Nanobody design against a HigA family antidote protein

The target was an addiction module antidote protein of the HigA family, from Burkholderiales.

Target sequence: MTPMHNPPHPGAVLSDWLEGLDGITITAFAAHLGVTRATLSRILNGHASITPDIAIRLEEALGASREMWCGMQMAYDLWIAAQKPRKRIEPLARPATAVKKEDTTGA

Starting nanobody, numbered sequentially like the target: QVQLVESGGGLVRTGGSLRLSCAASGSISRILITKWYRQAPGLQREWIATIFDGGTTKYASSVEGRFTGSRENEETVYLYLNNLEPEDTAVYYCEVLIYPTYRFYWGQGTQVTVSS

Predicted structure:
């Protein structure tokens, strides 16, 4: 069985990508994307999510699809939420849905 | 289940070339990111290359200009090792981010041995 890791925050993936682009600064890349440096920095540091708007901009700038960026964000968010202690929620039982198909009388 | 297999290692003379393969199988649609590492006996594992979806690549300075990564298809990425030197002798590993799981997986490694 192949070992696997937890879903990464997409900001870490983006940070690695920017390092591969030979010296582009956070400020320069934010300007290229049309966002503030603060917005981009929070994403890179894992303090903000990649939104669909940012994912579209990243696709245009880097070529990786908006679906990849959003999918990574969703996978990370689900993994984080699942790590927290959770009270079990029972499936909702609906008295009205117990009506037999031939016995339905709306009156 | 995702399985990840490195292959293409072997014995080669100094100055020679090899092509390593990182191939994923199982419940996958696409490799999104490939990172290559190597570990020589008694040393720490060393990052050497990353191939991003879309073609952007990054290399460690120790291998830049000699190693080239490329995507073969949705499930296979290559690392071309050129002008090999004895200090390149190591087990080479890939770590890949996979769609649709959006998780990283490691392979078991492939041995590269460079003789003088």
């Amino acid at each position: 069985m192949t070992p696997m890791h937890n879903p990464p925050h997409p900001g870490a993936v983006l940070s690695d990508w920017l390092e591969g682009l030979d010296g582009i600064t956070i400020t320069a890349f934010a300007a290229h994307l049309g966002v503030t440096r603060a917005t981009l920095s929070r994403i890179l540091n894992g303090h903000a999510s990649i939104t669909p708007d940012i994912a579209i901009r990243l696709e245009e700038a880097l070529g990786a699809s908006r679906e990849m960026w959003c999918g990574m964000q969703m996978a990370y968010d689900l993994w984080i939420a699942a790590q927290k202690p959770r009270k079990r929620i029972e499936p909702l039982a609906r008295p009205a849905t117990a009506v037999k198909k031939e016995d339905t009388t709306g009156a | 289940q995702v399985q990840l297999v490195e292959s293409g290692g072997g014995l080669v003379r100094t100055g020679g070339s090899l092509r390593l393969s990182c191939a994923a199988s199982g419940s996958i649609s696409r490799i999104l990111i490939t990172k290559w590492y190597r570990q020589a006996p008694g040393l720490q594992r060393e990052w050497i290359a990353t191939i991003f979806d879309g073609g952007t690549t990054k290399y460690a300075s120790s291998v830049e200009g000699r190693f080239t990564g490329s995507r073969e298809n949705e499930e296979t990425v290559y690392l071309y090792l050129n002008n090999l030197e004895p200090e390149d002798t190591a087990v080479y590993y890939c770590e890949v981010l996979i769609y649709p799981t959006y998780r990283f997986y490691w392979g078991q490694g492939t041995q590269v041995t460079v003789s003088s």

All structures and binding changes were predicted by computation, not measured in the lab.

The first variant was p.Leu32Lys, and the predicted verdict was a loss. In the parent sequence, Leu32 in CDR1 lay against the target's helical Met68. With lysine, no reliable complex emerged, perhaps because a charge suited this nonpolar contact poorly.

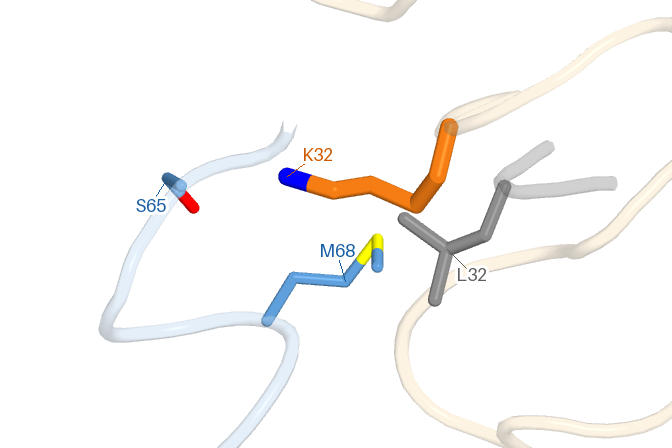
The p.Leu32Lys site near target Ser65 and Met68, with the old side chain gray, the new one orange and target residues blue. Throughout, dashed lines are the polar contacts of just the one model drawn; the description keeps to bonds found in a majority of the models.

Against the target, p.Lys35Arg was predicted to perform worse than the parent sequence. Lys35 in CDR1 had formed a salt bridge with the target's Asp16. Arginine kept the charge but left the binding mode uncertain, suggesting that size or geometry also mattered.

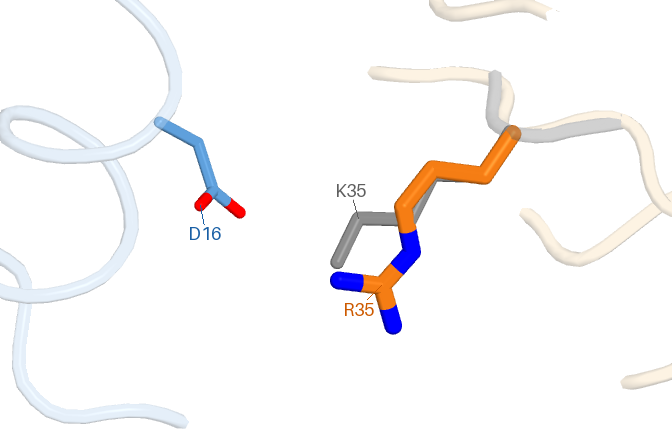
The p.Lys35Arg variant overlaid on the parent pose at target Asp16.

With p.Ile33Leu/p.Lys58Asn/p.Arg103Val, the modelled interaction was reinforced. Leu33 in CDR1 grazed target Met68 as well as Val13. Position 58 in CDR2 exchanged a salt bridge with target Glu19 for packing against Trp17, and position 103 in CDR3 moved from target Met4 and Pro7 to His5, Asn6 and Pro7. Binder Asp53 gained a hydrogen bond to the target's Ser65 backbone and Trp47 reached target Gly20, while Phe104 lost its backbone bond to target His5. No mutation could be credited alone, and all three entered the parent sequence.

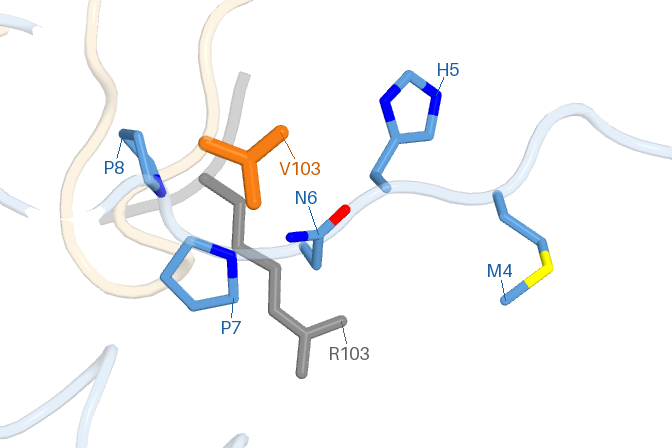
The p.Arg103Val site along target Met4 to Pro8.

For p.Thr56Leu/p.Asn58Leu/p.Phe104Val, the prediction was a large loss of affinity. Binder Thr56, Asn58 and Phe104 had rested on the target's Leu62, Trp17 and Pro8/Val13, respectively. The variant had no dependable pose, so the cost of enlarging Thr56, making Asn58 nonpolar or shrinking Phe104 could not be separated.

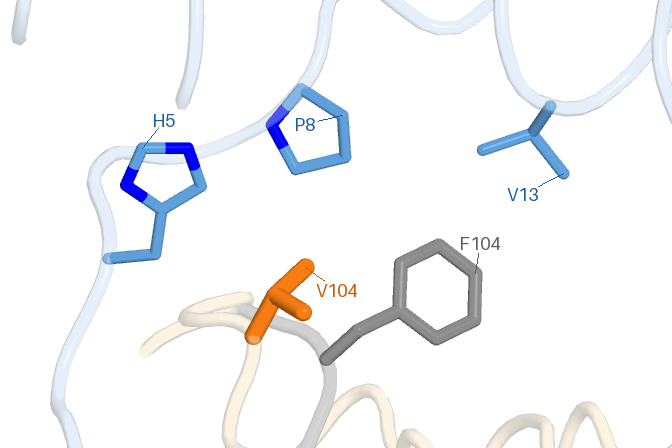
The p.Phe104Val site beside target His5, Pro8 and Val13.

The computed effect of p.Lys35Arg/p.Thr50Ser/p.Phe52Ile was strongly unfavorable for binding. In CDR2, Thr50 had touched target Trp17, while Phe52 spanned Trp17, Leu62, Gly63, Ala64 and Met68. No credible complex formed. Arg35 had already been detrimental alone, so the result said little about the other two mutations.

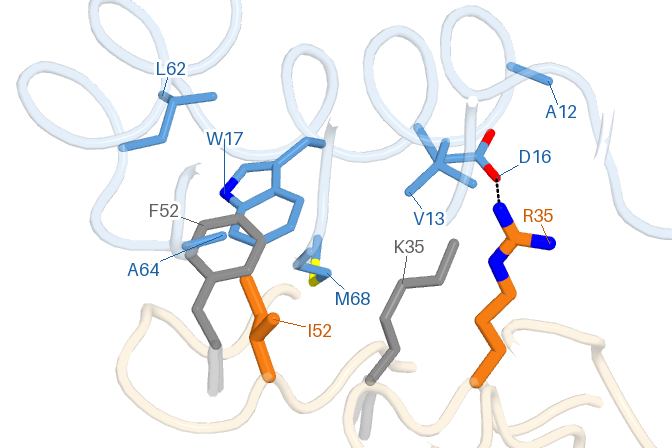
The p.Phe52Ile and p.Lys35Arg sites near target Asp16, Trp17 and Met68.

The mutations p.Phe52Ile/p.Tyr102Lys/p.Phe104Gln were expected to make the binder far less potent. Tyr102 in CDR3 had covered the target's helical Gly71, Met72 and Ala75. Three interface rings were removed together and the pose became uncertain, possibly because lysine and glutamine replaced the nonpolar CDR3 packing poorly.

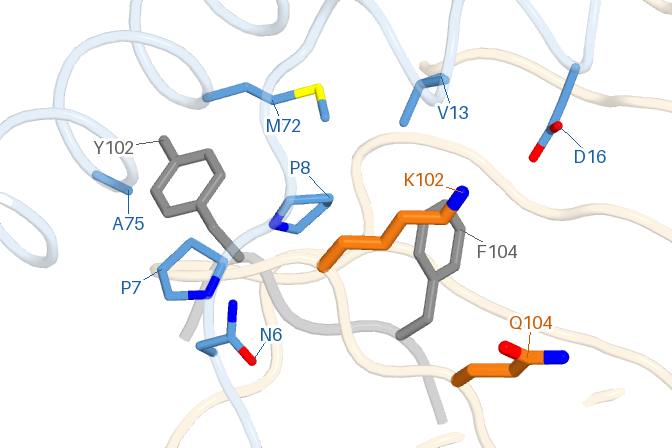
The p.Tyr102Lys and p.Phe104Gln mutations overlaid on the parent pose near target Pro8, Val13, Met72 and Ala75.

For p.Gly54Ser/p.Asn58Ser/p.Val103Phe, the predicted verdict was a loss. In CDR2, Ser54 added a hydrogen bond to the backbone of target Gly63, which glycine had only grazed, and Ser58 stayed against Trp17. Phe103 kept target His5 and Pro7 but traded Asn6 for Met4. These contacts did not explain the decline.

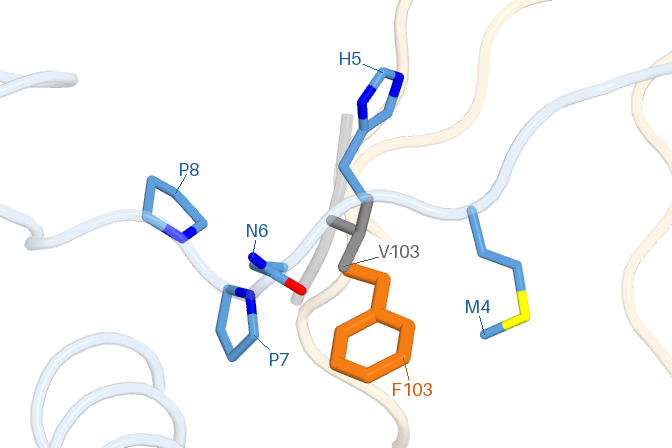
The p.Val103Phe site along target Met4 to Pro8.

The p.Leu32Lys/p.Phe52Met/p.Asp53Phe variant performed far worse than the parent sequence in the prediction. Asp53 in CDR2 had hydrogen-bonded to both the backbone and side chain of target Ser65, which phenylalanine's side chain could not do. The binder found no reliable placement, though Lys32 alone had also caused that.

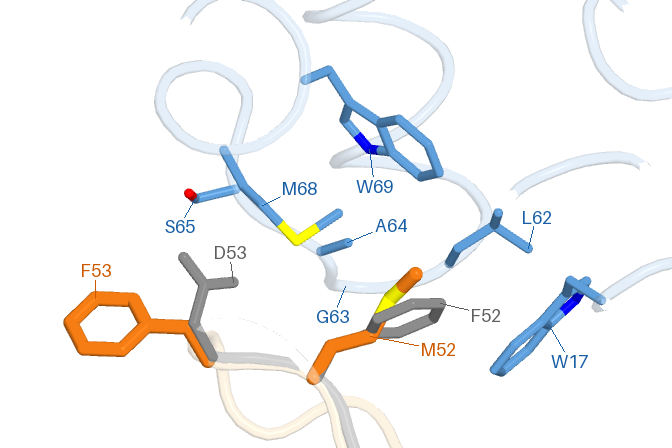
The p.Phe52Met and p.Asp53Phe mutations overlaid on the parent pose near target Trp17, Ser65 and Met68.

With p.Phe52Leu/p.Asp53Leu/p.Phe104Gln, the modelled interaction was severely undermined, and again no pose could be trusted. Removing the binder's polar partner for target Ser65 and its ring against Pro8 and Val13 offered plausible explanations, but neither was isolated.

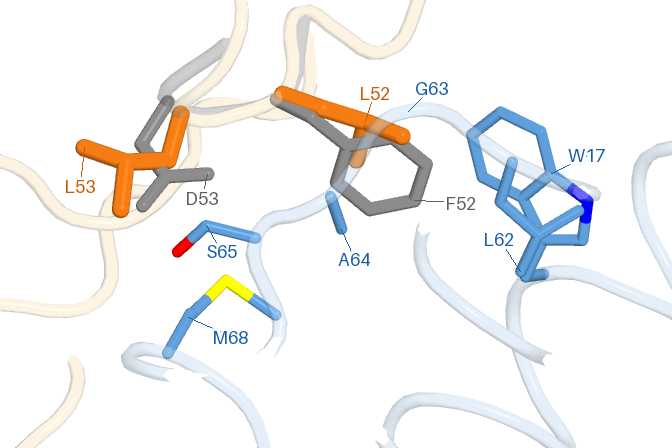
The p.Phe52Leu and p.Asp53Leu mutations overlaid on the parent pose near target Trp17, Ser65 and Met68.

For p.Leu32Val, the predicted outcome was a loss of affinity. Valine still met target Met68, so nonpolar character alone was apparently insufficient. Leucine's longer reach or its branching may have fitted the methionine better.

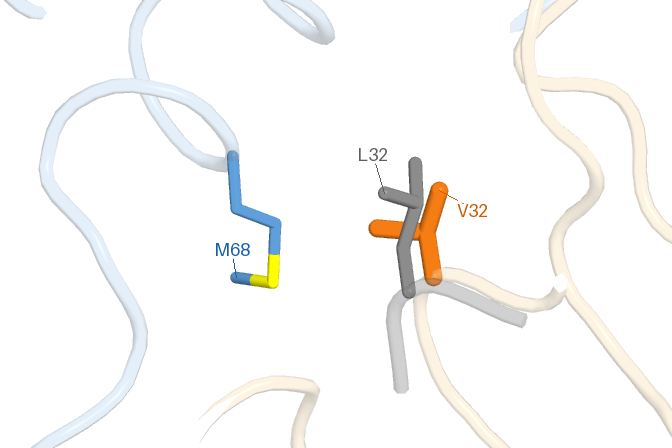
The p.Leu32Val site at target Met68.

The computed effect of p.Leu32Thr/p.Tyr102Arg/p.Phe104Asp was unfavorable. The nanobody bound in a different pose, with Thr32 on target Trp17 instead of Met68. Arg102 abandoned the target's Gly71, Met72 and Ala75 for Pro8, Ala12, Val13 and a salt bridge with Asp16, while Asp104 held no stable contact. The new charge pair apparently did not repay the lost packing.

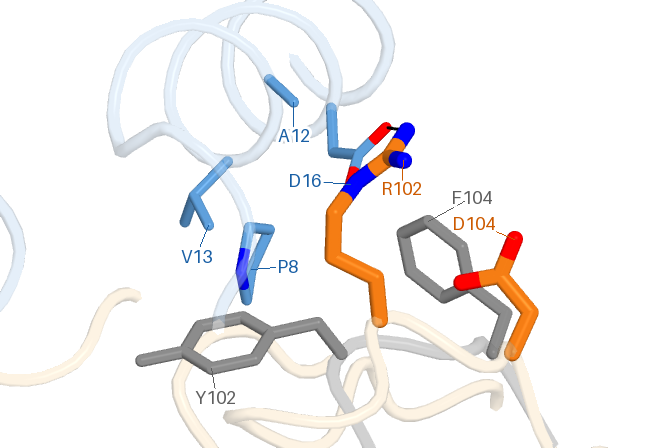
The p.Tyr102Arg and p.Phe104Asp sites near target Pro8, Ala12, Val13 and Asp16, with the parent overlaid on the variant's pose.

The mutation p.Gly54Leu was expected to make the binder more potent. Where glycine had merely brushed target Gly63, leucine lay against Glu59, Gly63 and Ser65 and made a backbone-to-backbone hydrogen bond with Gly63. Binder Asp53 also gained packing against target Ser65, and Asn58 a hydrogen bond to Trp17. Leucine probably covered unused surface by this target loop, and it joined the parent sequence.

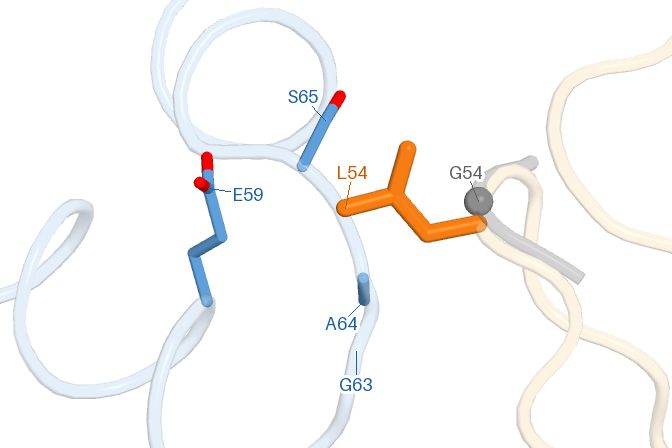
The p.Gly54Leu site beside target Glu59, Gly63, Ala64 and Ser65.

For p.Leu54Phe, the predicted verdict was a large loss. Phenylalanine touched target Gly63 and Ala64 but gave up Glu59, Ser65 and the backbone bond. Binder Thr56 also lost its packing and hydrogen bond with target Leu62. The rigid ring may have been too bulky to let CDR2 sit properly.

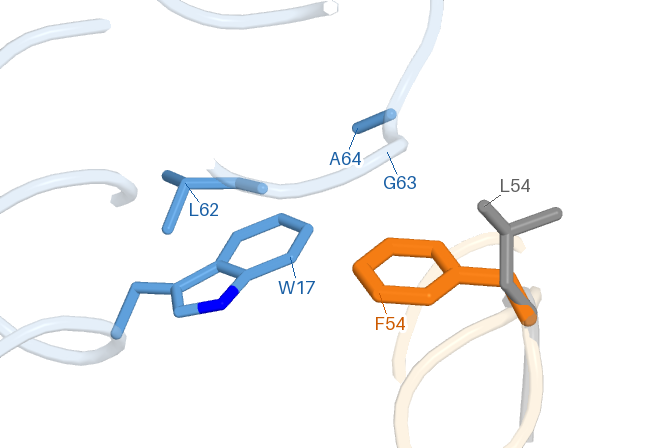
The p.Leu54Phe site near target Trp17 and Leu62 to Ala64, with the parent overlaid on the variant's pose.

Against the target, p.Phe52Ser was predicted to outperform the parent sequence. Phenylalanine had contacted target Trp17, Ala64 and Met68, whereas serine kept Ala64 and hydrogen-bonded to the Gly63 backbone. Binder Thr56 switched its bond from target Leu62 to Gly63, Leu54 lost its backbone bond but reached Ala64, and Leu33 settled against Trp17. A small polar residue seemingly let the loops repack, an option the earlier isoleucine, methionine and leucine had not tested. Ser52 was carried forward.

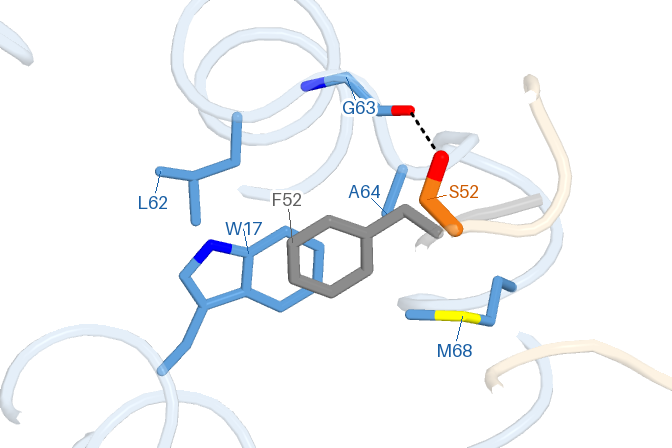
The p.Phe52Ser site near target Trp17, Gly63, Ala64 and Met68.

With p.Ser52Lys/p.Asp53Ala/p.Phe104Tyr, the modelled interaction was greatly weakened. The pose shifted, and Lys52 bonded to the backbone of target Trp17 instead of Gly63. Ala53 made no lasting contact, and Leu54 lost target Glu59, Ala64 and Ser65. Tyr104 kept target Pro8, traded Val13 for Met4 and hydrogen-bonded to Asp16. The loosened CDR2 grip probably outweighed these new contacts.

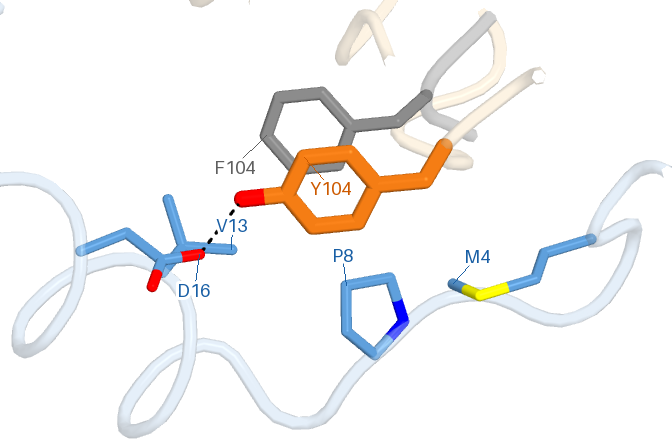
The p.Phe104Tyr site near target Met4, Pro8, Val13 and Asp16.

For p.Leu32Ile/p.Leu33Phe/p.Thr101Ile, the prediction was a large loss of affinity. Ile32 only skimmed target Met68, while Phe33 extended from Trp17 to Val13 and Met68. Position 101 in CDR3 remained marginal, grazing target Ala75 but no longer Pro7, and Val103 lost target Asn6. Weaker packing at 32 or crowding at 33 may have contributed, but neither was tested alone.

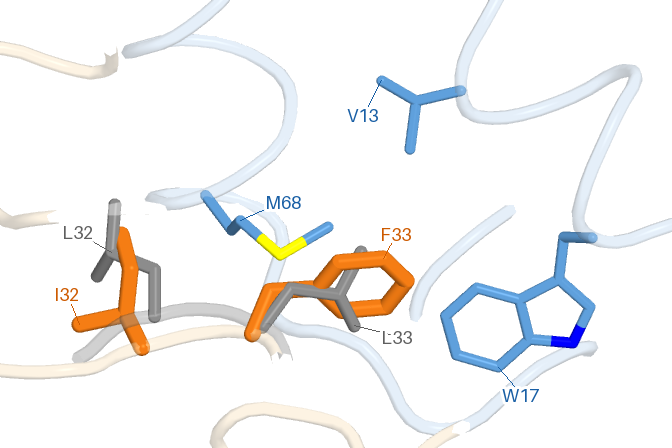
The p.Leu33Phe and p.Leu32Ile sites near target Val13, Trp17 and Met68.

The best design carried p.Ile33Leu/p.Phe52Ser/p.Gly54Leu/p.Lys58Asn/p.Arg103Val. It had a confidently modelled interface and was predicted to bind far better than the starting nanobody.

Final sequence: QVQLVESGGGLVRTGGSLRLSCAASGSISRILLTKWYRQAPGLQREWIATISDLGTTNYASSVEGRFTGSRENEETVYLYLNNLEPEDTAVYYCEVLIYPTYVFYWGQGTQVTVSS

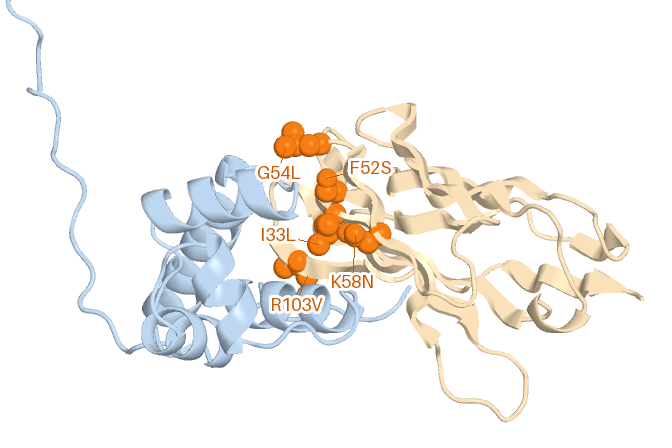
The final complex, with the target pale blue, the binder pale orange and side chains that differ from the start as orange spheres.

The predictions favored a CDR2 fitted closely to the target's Gly63 to Ser65 loop: a small polar serine at 52, leucine at 54, and hydrogen-bonding Asp53 and Thr56. In CDR1, they favored leucine at 32 against target Met68 and lysine at 35 against Asp16. Binder Leu33 and Asn58 shared target Trp17, and framework Trp47 covered Gly20. CDR3 supplied largely nonpolar packing, with Leu97 on target Met68 and Met72, Tyr102 on Gly71, Met72 and Ala75, Val103 on Met4, Asn6 and Pro7, and Phe104 on Pro8 and Val13.

The clearest predicted liabilities, each tested alone, were lysine or valine at binder position 32, arginine at 35 and phenylalanine at 54. The predictions also disfavored replacing Asp53, Tyr102 or Phe104, although that evidence came only from combined mutations.